The target is a DUF2917 domain-containing protein from Verrucomicrobiaceae, possibly just one domain of it: MNPFVQVPAAFRRGKAPSMRLAYGQVFSRLLDASETLRFRVISGHLWITMEGRREDYHLSSGEILSMDGPGRLVAEGIEDGAVVEIA

The starting antibody Fv, numbered sequentially along each chain, is: VH: QVQLVESGGGVVKPGGSLRVSCVVSGFDSPYGATHWVRQAPGKGLEWVSSISNLDGTTNYAESVKGRFTISRDNAKNSLYLQMNSLRAEDTAVYYCARGGFASIRNRFLDPWGQGTLVTVSS VL: QAVVTQPPSVSGAPGQRVIISCTGSGSNIGADYSVHWYQQLPGTAPKLLIYGNNYRRSGVPDRFSGSKSGTSASLAITGLQAEDEADYYCQSLDSSGNFVFGGGTKLTVL

Co-folded model of the target and the binder:
């Protein structure tokens, strides 16, 4: 399934399905300039980077981050991993 | 979980060569980098070399450039350090460690292996 | 001289607070490069303690804390316990992408 065709959470009925990223597991997407991904950490710890950007983001339980393209986004479960919603 | 196990340490004479290996097990993606860090007896930690898991870009500490070669066999999840023209000051425990996909400003090492001892002596 | 420096030793009595400094320059810590801390118990491999300046690795007691200001970083240990006796290393990066370790600090619990 192409993850970039999913409707953002604001356009969907109900909440996004959760995904578990164990320690060292990654979610990666190449975003174009018009694309945004939203992360909500349900539990655990998530580290998010965008290729070519200076900022890294550490998210823990309850935290939310929206990431705009362009670039390759990598989200990595760190420590004991993370359960995350991605929309 | 990711685990790292080093092997291939031993005793060699000055000017000799030795290859140490690190097997990476558990789930890990092609992202991030893998590193060699060494510790001479009674001394601190010294970064030696790294290789990007994705594109194979290598970096070396100045003290080992031209003598050491880092390589990776992704099919075997193995990291190697070929050490040539060894000197007494290369005597150390050699650790492998994983660096995640953090930006260059935030890279740290987690986890570490338990190390393998290389002794260079006459 | 090491690119980043640490005191070679610090000591404290049980229950006290100690601070271990990590001093760099404008080309590493001062250029917004993060500082990470490792604990090495006698006879063992280093283990990640603090990452990204102030995040504790899972399983690290909250009496350990990290901070960064300007060209320096600090590891604070409160409520000092005998098992905290170890070597502590700070780590950052330089502009060439090379890892730089401090020289290490031996913590002695009196």

Every structure and outcome here comes from computer prediction, not from measurement.

Problem. Heavy-chain Gly100 grazes the target's Glu76, while Phe101 rests on its Val74 and hydrogen-bonds through the backbone to Glu76. What happens with glutamine in place of Gly100 and leucine in place of Phe101?

Solution. The modelled interface improves, and this mutant becomes the incumbent, the design to beat. The pose shifts: Gln100 hydrogen-bonds to target Tyr23 and lies against Glu76, which Leu101 only brushes. Glutamine's polar reach may help, though the changes are not tested separately.

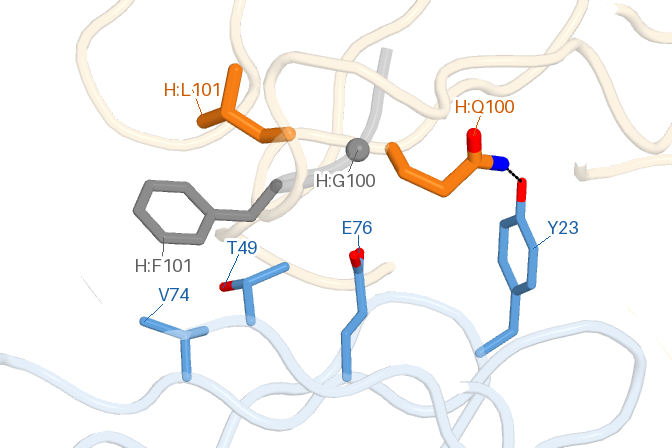
Heavy-chain Gln100 and Leu101 near target Tyr23, Thr49, Val74 and Glu76, with old side chains gray, new ones orange and target residues blue. Only one of the repeated predictions is pictured each time, with dashes for its possible hydrogen bonds; some don't hold up in repeat predictions, and the text doesn't count them.

Problem. Heavy-chain Gly32 skims target Gly24, and the backbone of heavy-chain Asp110 bonds to target Tyr23. How does a mutant fare with threonine in place of Gly32 and glycine in place of Asp110?

Solution. It comes out far behind in the prediction, with no reliable pose. Threonine might crowd a tight spot, or glycine might loosen the backbone facing Tyr23.

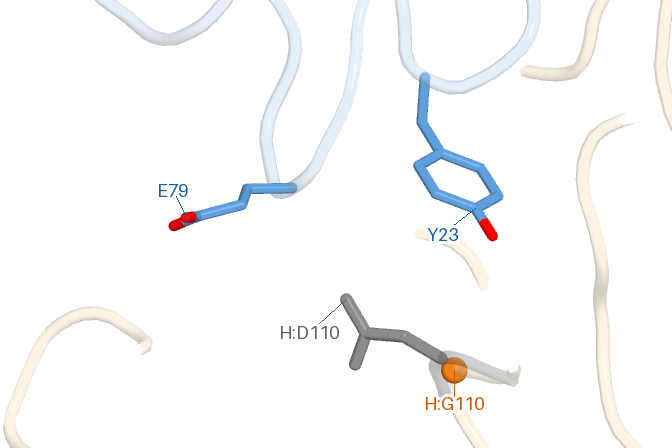
Glycine in place of heavy-chain Asp110, overlaid on the incumbent's pose, with target Tyr23 and Glu79.

Problem. Heavy-chain Tyr31 lightly touches target Gly24, Gln25 and Val26, and heavy-chain Asp110 keeps its bond to Tyr23. What about phenylalanine in place of Tyr31 and tyrosine in place of Asp110?

Solution. The pair is expected to reduce affinity. Phe31 meets Val26, and Tyr110 retains the bond while leaning on target Tyr23 and Glu79. However, light-chain Arg57 loses its salt bridges to target Glu79 and Asp80, perhaps disturbed by the new ring.

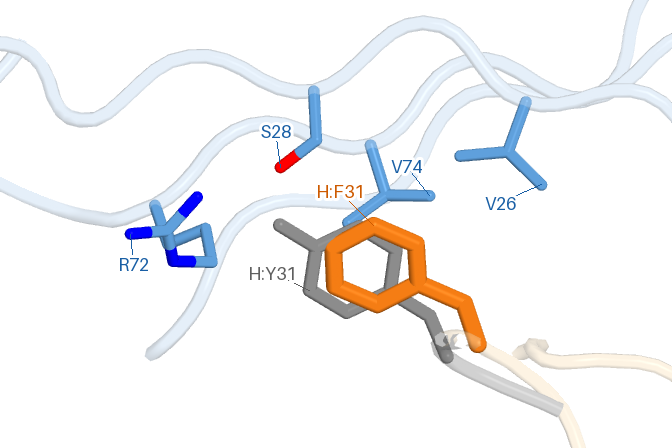
Phenylalanine in place of heavy-chain Tyr31, the old binder overlaid on the new pose, with target Val26, Ser28, Arg72 and Val74.

Problem. Heavy-chain Arg98 lies against target Tyr23 with a backbone hydrogen bond, and light-chain Tyr55 contacts target Trp47 and His58. What follows from glutamate in place of Arg98 and glycine in place of Tyr55?

Solution. The modelled interface deteriorates sharply, leaving no trustworthy pose. Reversing a charge near the target's acidic residues and deleting an aromatic ring are both plausible causes.

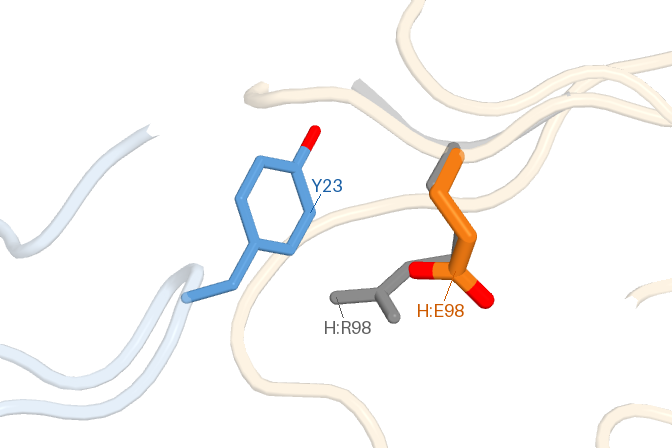
Glutamate in place of heavy-chain Arg98, overlaid on the incumbent's pose, with target Tyr23.

Problem. Neither heavy-chain Ala33 nor Phe108 touches the target consistently. What is the effect of serine in place of Ala33 and tyrosine in place of Phe108?

Solution. This mutant comes out ahead in the prediction and takes over as incumbent. Ser33 still makes no lasting contact, and Tyr108 just reaches target Ile78. The pose shifts, bringing heavy-chain Val2 and Pro111 against target Tyr23, so the benefit is probably indirect.

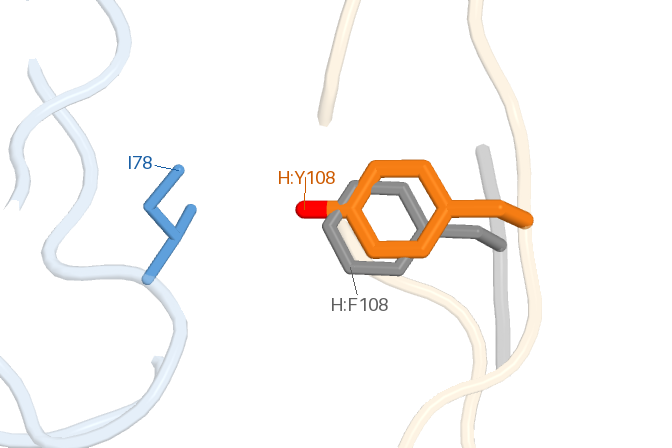
Tyrosine in place of heavy-chain Phe108, with target Ile78.

Problem. Heavy-chain Phe27 touches target Met1, while heavy-chain Gln100 hydrogen-bonds to target Tyr23 and Pro111 rests on it. How do asparagine in place of Phe27, arginine in place of Gln100 and isoleucine in place of Pro111 perform?

Solution. They are expected to reduce affinity greatly, and no dependable pose emerges. Disturbing two partners of Tyr23 may be costly, but Asn27 could also be responsible.

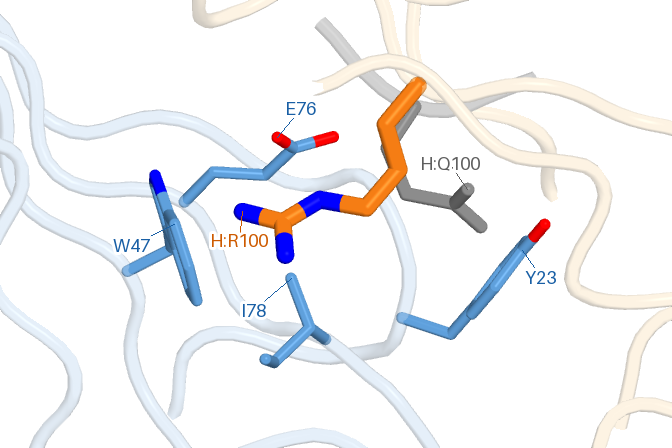
Arginine in place of heavy-chain Gln100, overlaid on the incumbent's pose, with target Tyr23, Trp47, Glu76 and Ile78.

Problem. Heavy-chain Ser29 nestles against target Gly24 and hydrogen-bonds to its backbone. Heavy-chain Asn106 touches target Trp47, and light-chain Tyr55 touches target His58. What comes of histidine in place of Ser29, arginine in place of Asn106 and threonine in place of Tyr55?

Solution. The mutant falls far behind in the prediction and has no convincing pose. Two compact polar residues grow and a ring disappears, any of which could spoil the fit.

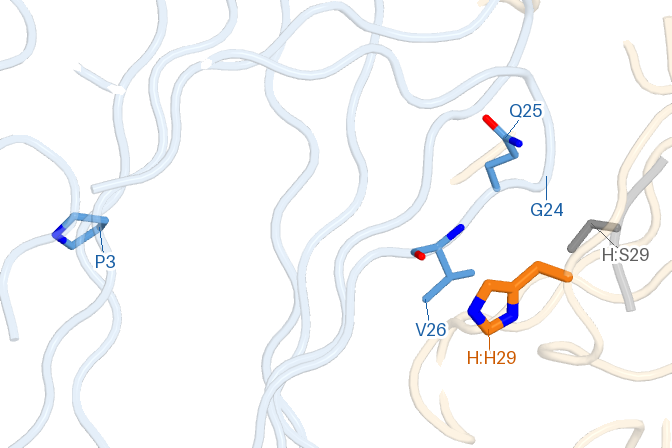
Histidine in place of heavy-chain Ser29, with target Pro3, Gly24, Gln25 and Val26.

Problem. Light-chain Tyr55 sits on target His58, and light-chain Ser58 hydrogen-bonds to target His45 and Glu79. What about histidine in place of Tyr55 and aspartate in place of Ser58?

Solution. The modelled interface is about as good as before, and the incumbent stays. His55 preserves the contact with His58. Asp58 keeps the His45 bond and a backbone bond to Glu79, but brings like charges together. The retained ring and bonds may explain the tolerance.

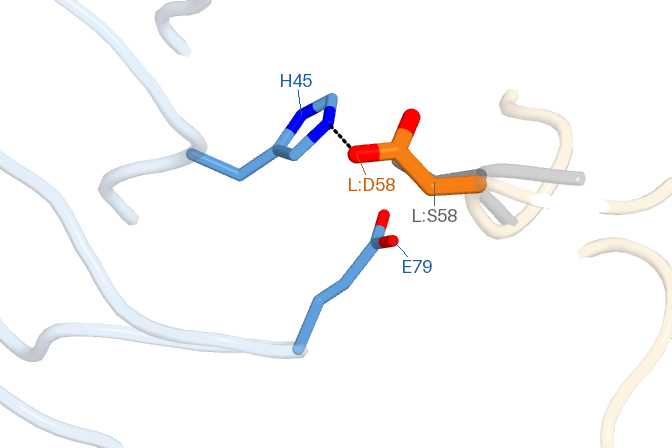
Aspartate in place of light-chain Ser58, with target His45 and Glu79.

Problem. Heavy-chain Ser29 bonds to target Gly24, and light-chain Arg57 lies along target Glu79. What happens with glutamine in place of Ser29 and histidine in place of Arg57?

Solution. A large drop in affinity is predicted. His57 still touches Glu79, but Gln29 leaves Gly24 for target Val26, and heavy-chain Arg98 and Gln100 lose their hydrogen bonds to target Tyr23. Glutamine may be too long for serine's niche, and histidine offers the acidic patch little charge.

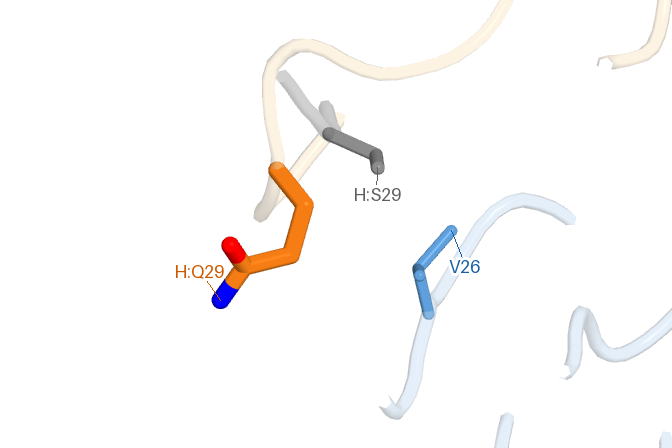
Glutamine in place of heavy-chain Ser29, the old binder overlaid on the new pose, with target Val26.

Problem. With heavy-chain Ser29 bonded to target Gly24, and light-chain Ser58 to target His45 and Glu79, how do tyrosine in place of Ser29 and aspartate in place of Ser58 fare?

Solution. The modelled interface deteriorates. Tyr29 bonds to target Gln25 instead of Gly24, Asp58 again sits near Glu79, and heavy-chain Gln100 loses its bond to target Tyr23. Since Asp58 was tolerated alongside His55, Tyr29 is the likelier cause.

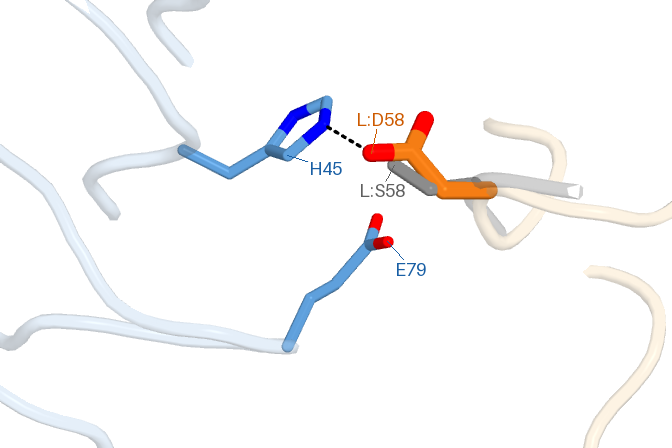
Aspartate in place of light-chain Ser58, with target His45 and Glu79.

Problem. Heavy-chain Leu101 contacts target Val74 and Glu76, heavy-chain Tyr108 brushes target Ile78, and light-chain Tyr55 meets target His58. What results from methionine in place of Leu101, asparagine in place of Tyr108 and arginine in place of Tyr55?

Solution. This mutant comes out far behind in the prediction. Met101 spreads across target Trp47, Ile48, Thr49, Val74 and Glu76, Asn108 grazes Trp47, and Arg55 stays on His58. Yet heavy-chain Ser29 leaves target Gly24, and heavy-chain Arg98 no longer rests on target Tyr23. The wider packing apparently cannot offset these losses or the missing rings.

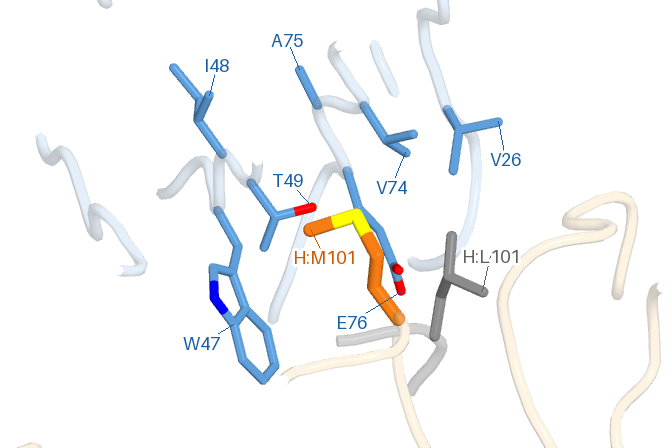
Methionine in place of heavy-chain Leu101, with target Val26, Trp47, Ile48, Thr49, Val74, Ala75 and Glu76.

Problem. Heavy-chain Pro30 touches target Pro3, whereas heavy-chain Leu54 and Gly99 have no regular target partner. What about glycine in place of Pro30, glutamate in place of Leu54 and alanine in place of Gly99?

Solution. The changes are expected to enhance affinity, giving a new incumbent. None of the new residues holds a steady contact, though heavy-chain Gln100 trades its bond to target Tyr23 for packing on Ile78. The contacts do not explain the gain; altered loop flexibility is one possibility.

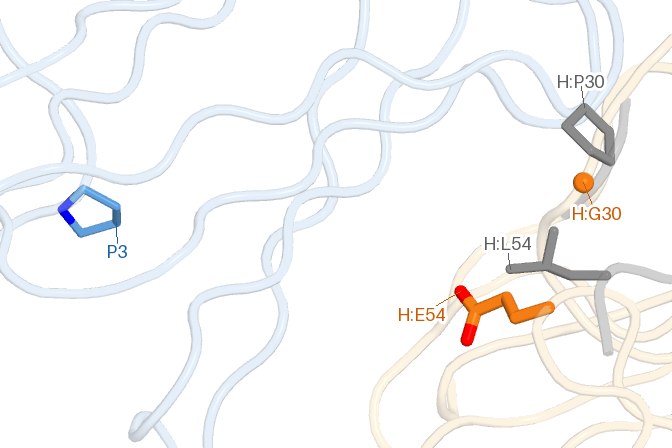
Glycine in place of heavy-chain Pro30 and glutamate in place of Leu54, with target Pro3.

Problem. Heavy-chain Phe27 rests on target Tyr23, heavy-chain Ala102 on target Trp47, and light-chain Ser58 hydrogen-bonds to target Glu79. How do tryptophan in place of Phe27, histidine in place of Ala102 and alanine in place of Ser58 perform?

Solution. The modelled interface deteriorates badly. His102 bonds to target Thr49 and Glu76, but the pose shifts, Trp27 finds no stable partner, Ala58 touches Tyr23 and Glu79 without bonding, and heavy-chain Ser29 leaves target Gly24. The added bulk may push the antibody off its established contacts.

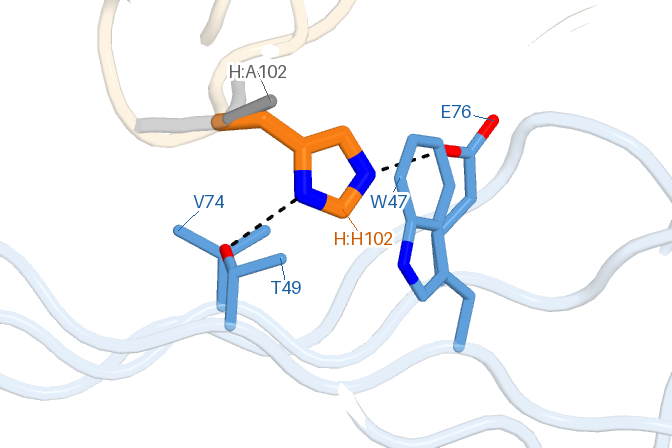
Histidine in place of heavy-chain Ala102, the old binder overlaid on the new pose, with target Trp47, Thr49, Val74 and Glu76.

Problem. Heavy-chain Ser29 bonds to target Gly24, and heavy-chain Tyr31 lies on target Val26. What follows from tyrosine in place of Ser29 and phenylalanine in place of Tyr31?

Solution. The mutant trails the incumbent in the prediction. Phe31 maintains the Val26 contact, while Tyr29 has no consistent partner, which points to the lost Gly24 bond as the probable cost.

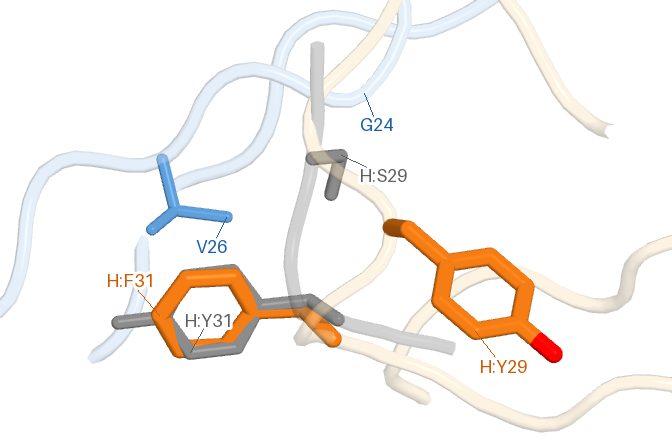
Heavy-chain Tyr29 and Phe31 replacing serine and tyrosine, with target Gly24 and Val26.

Problem. In the heavy-chain CDR-H3 loop, Leu101 contacts target Val74 and Glu76, Ala102 touches target Trp47, and Asn106 touches Trp47 and bonds to target Asp56. What happens with arginine in place of Leu101, asparagine in place of Ala102 and threonine in place of Asn106?

Solution. The modelled interface improves, and this mutant becomes the incumbent. Arg101 adds a hydrogen bond to target Thr49, Asn102 adds a backbone bond to Glu76, and Thr106 keeps both partners. Heavy-chain Gln100 now bonds to the backbone of target Gly77 and Glu79, and heavy-chain Arg105 forms a salt bridge with Asp56. This polar network seems to outweigh heavy-chain Arg98's lost bonds to target Tyr23 and Glu76, though no single change can be credited.

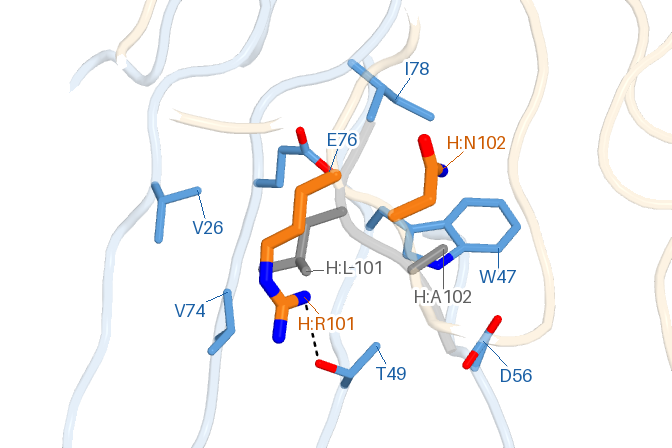
Heavy-chain Arg101 and Asn102 replacing leucine and alanine, with target Val26, Trp47, Thr49, Asp56, Val74, Glu76 and Ile78.

Problem. Heavy-chain Asn102 touches target Trp47 and bonds through its backbone to Glu76, while light-chain Tyr55 contacts target Trp47 and His58. What about isoleucine in place of Asn102 and methionine in place of Tyr55?

Solution. Affinity is expected to fall steeply, so the incumbent stands. Both new residues keep the old contacts and Ile102 adds target Ile78, but light-chain Tyr51 stops packing against His58. These modest differences hardly explain so large a loss, though a ring at light-chain 55 may matter.

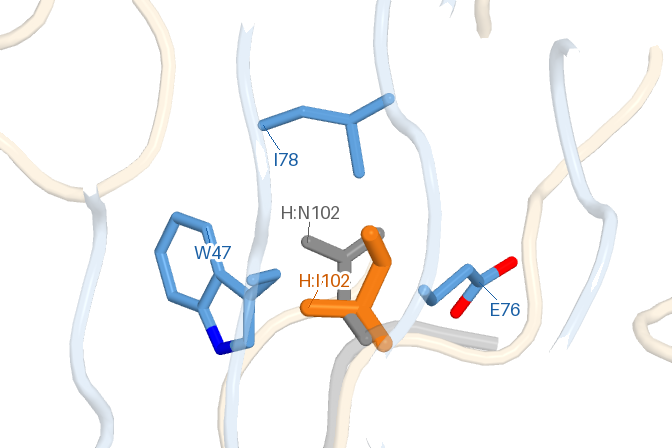
Isoleucine in place of heavy-chain Asn102, with target Trp47, Glu76 and Ile78.

The best design overall carries heavy-chain Gly30, Ser33, Glu54, Ala99, Gln100, Arg101, Asn102, Thr106 and Tyr108, with the light chain unchanged. It comes out far ahead of the start, with a confidently predicted interface: VH: QVQLVESGGGVVKPGGSLRVSCVVSGFDSGYGSTHWVRQAPGKGLEWVSSISNEDGTTNYAESVKGRFTISRDNAKNSLYLQMNSLRAEDTAVYYCARAQRNSIRTRYLDPWGQGTLVTVSS VL: QAVVTQPPSVSGAPGQRVIISCTGSGSNIGADYSVHWYQQLPGTAPKLLIYGNNYRRSGVPDRFSGSKSGTSASLAITGLQAEDEADYYCQSLDSSGNFVFGGGTKLTVL

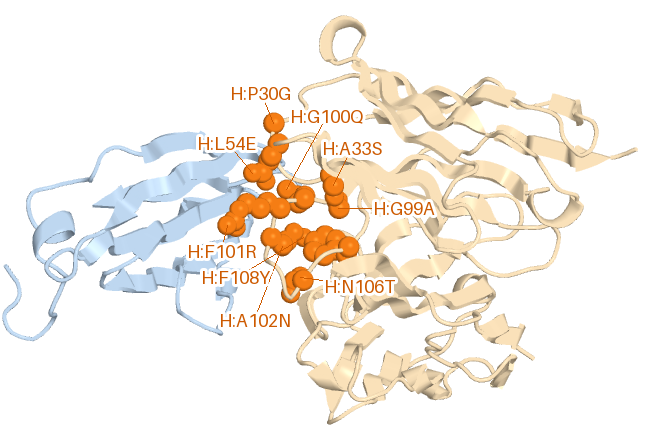
The final complex, target pale blue and binder pale orange, with side chains that differ from the start as orange spheres.

For this target, the predictions favor a CDR-H3 that combines packing with hydrogen bonds: heavy-chain Gln100 at target Ile78 and the neighboring backbone, Arg101 at Thr49 and Val74, compact Asn102 and Thr106 on Trp47, and Ser103, Arg105 and Thr106 around Asp56. They also favor enclosing target Tyr23 with heavy-chain Val2, Arg98, Gln100, Asp110 and Pro111, and keeping a small hydrogen-bonding serine at heavy-chain 29 for target Gly24. On the light-chain side, they favor rings at 51 and 55 against target Trp47 and His58, a positive Arg57 for target Glu79 and Asp80, and a hydrogen-bonding residue at 58.

The models argue against enlarging heavy-chain 29, removing the ring at light-chain 55, or gaining packing at the expense of established polar contacts. Because every mutant combines changes, these preferences remain inferences.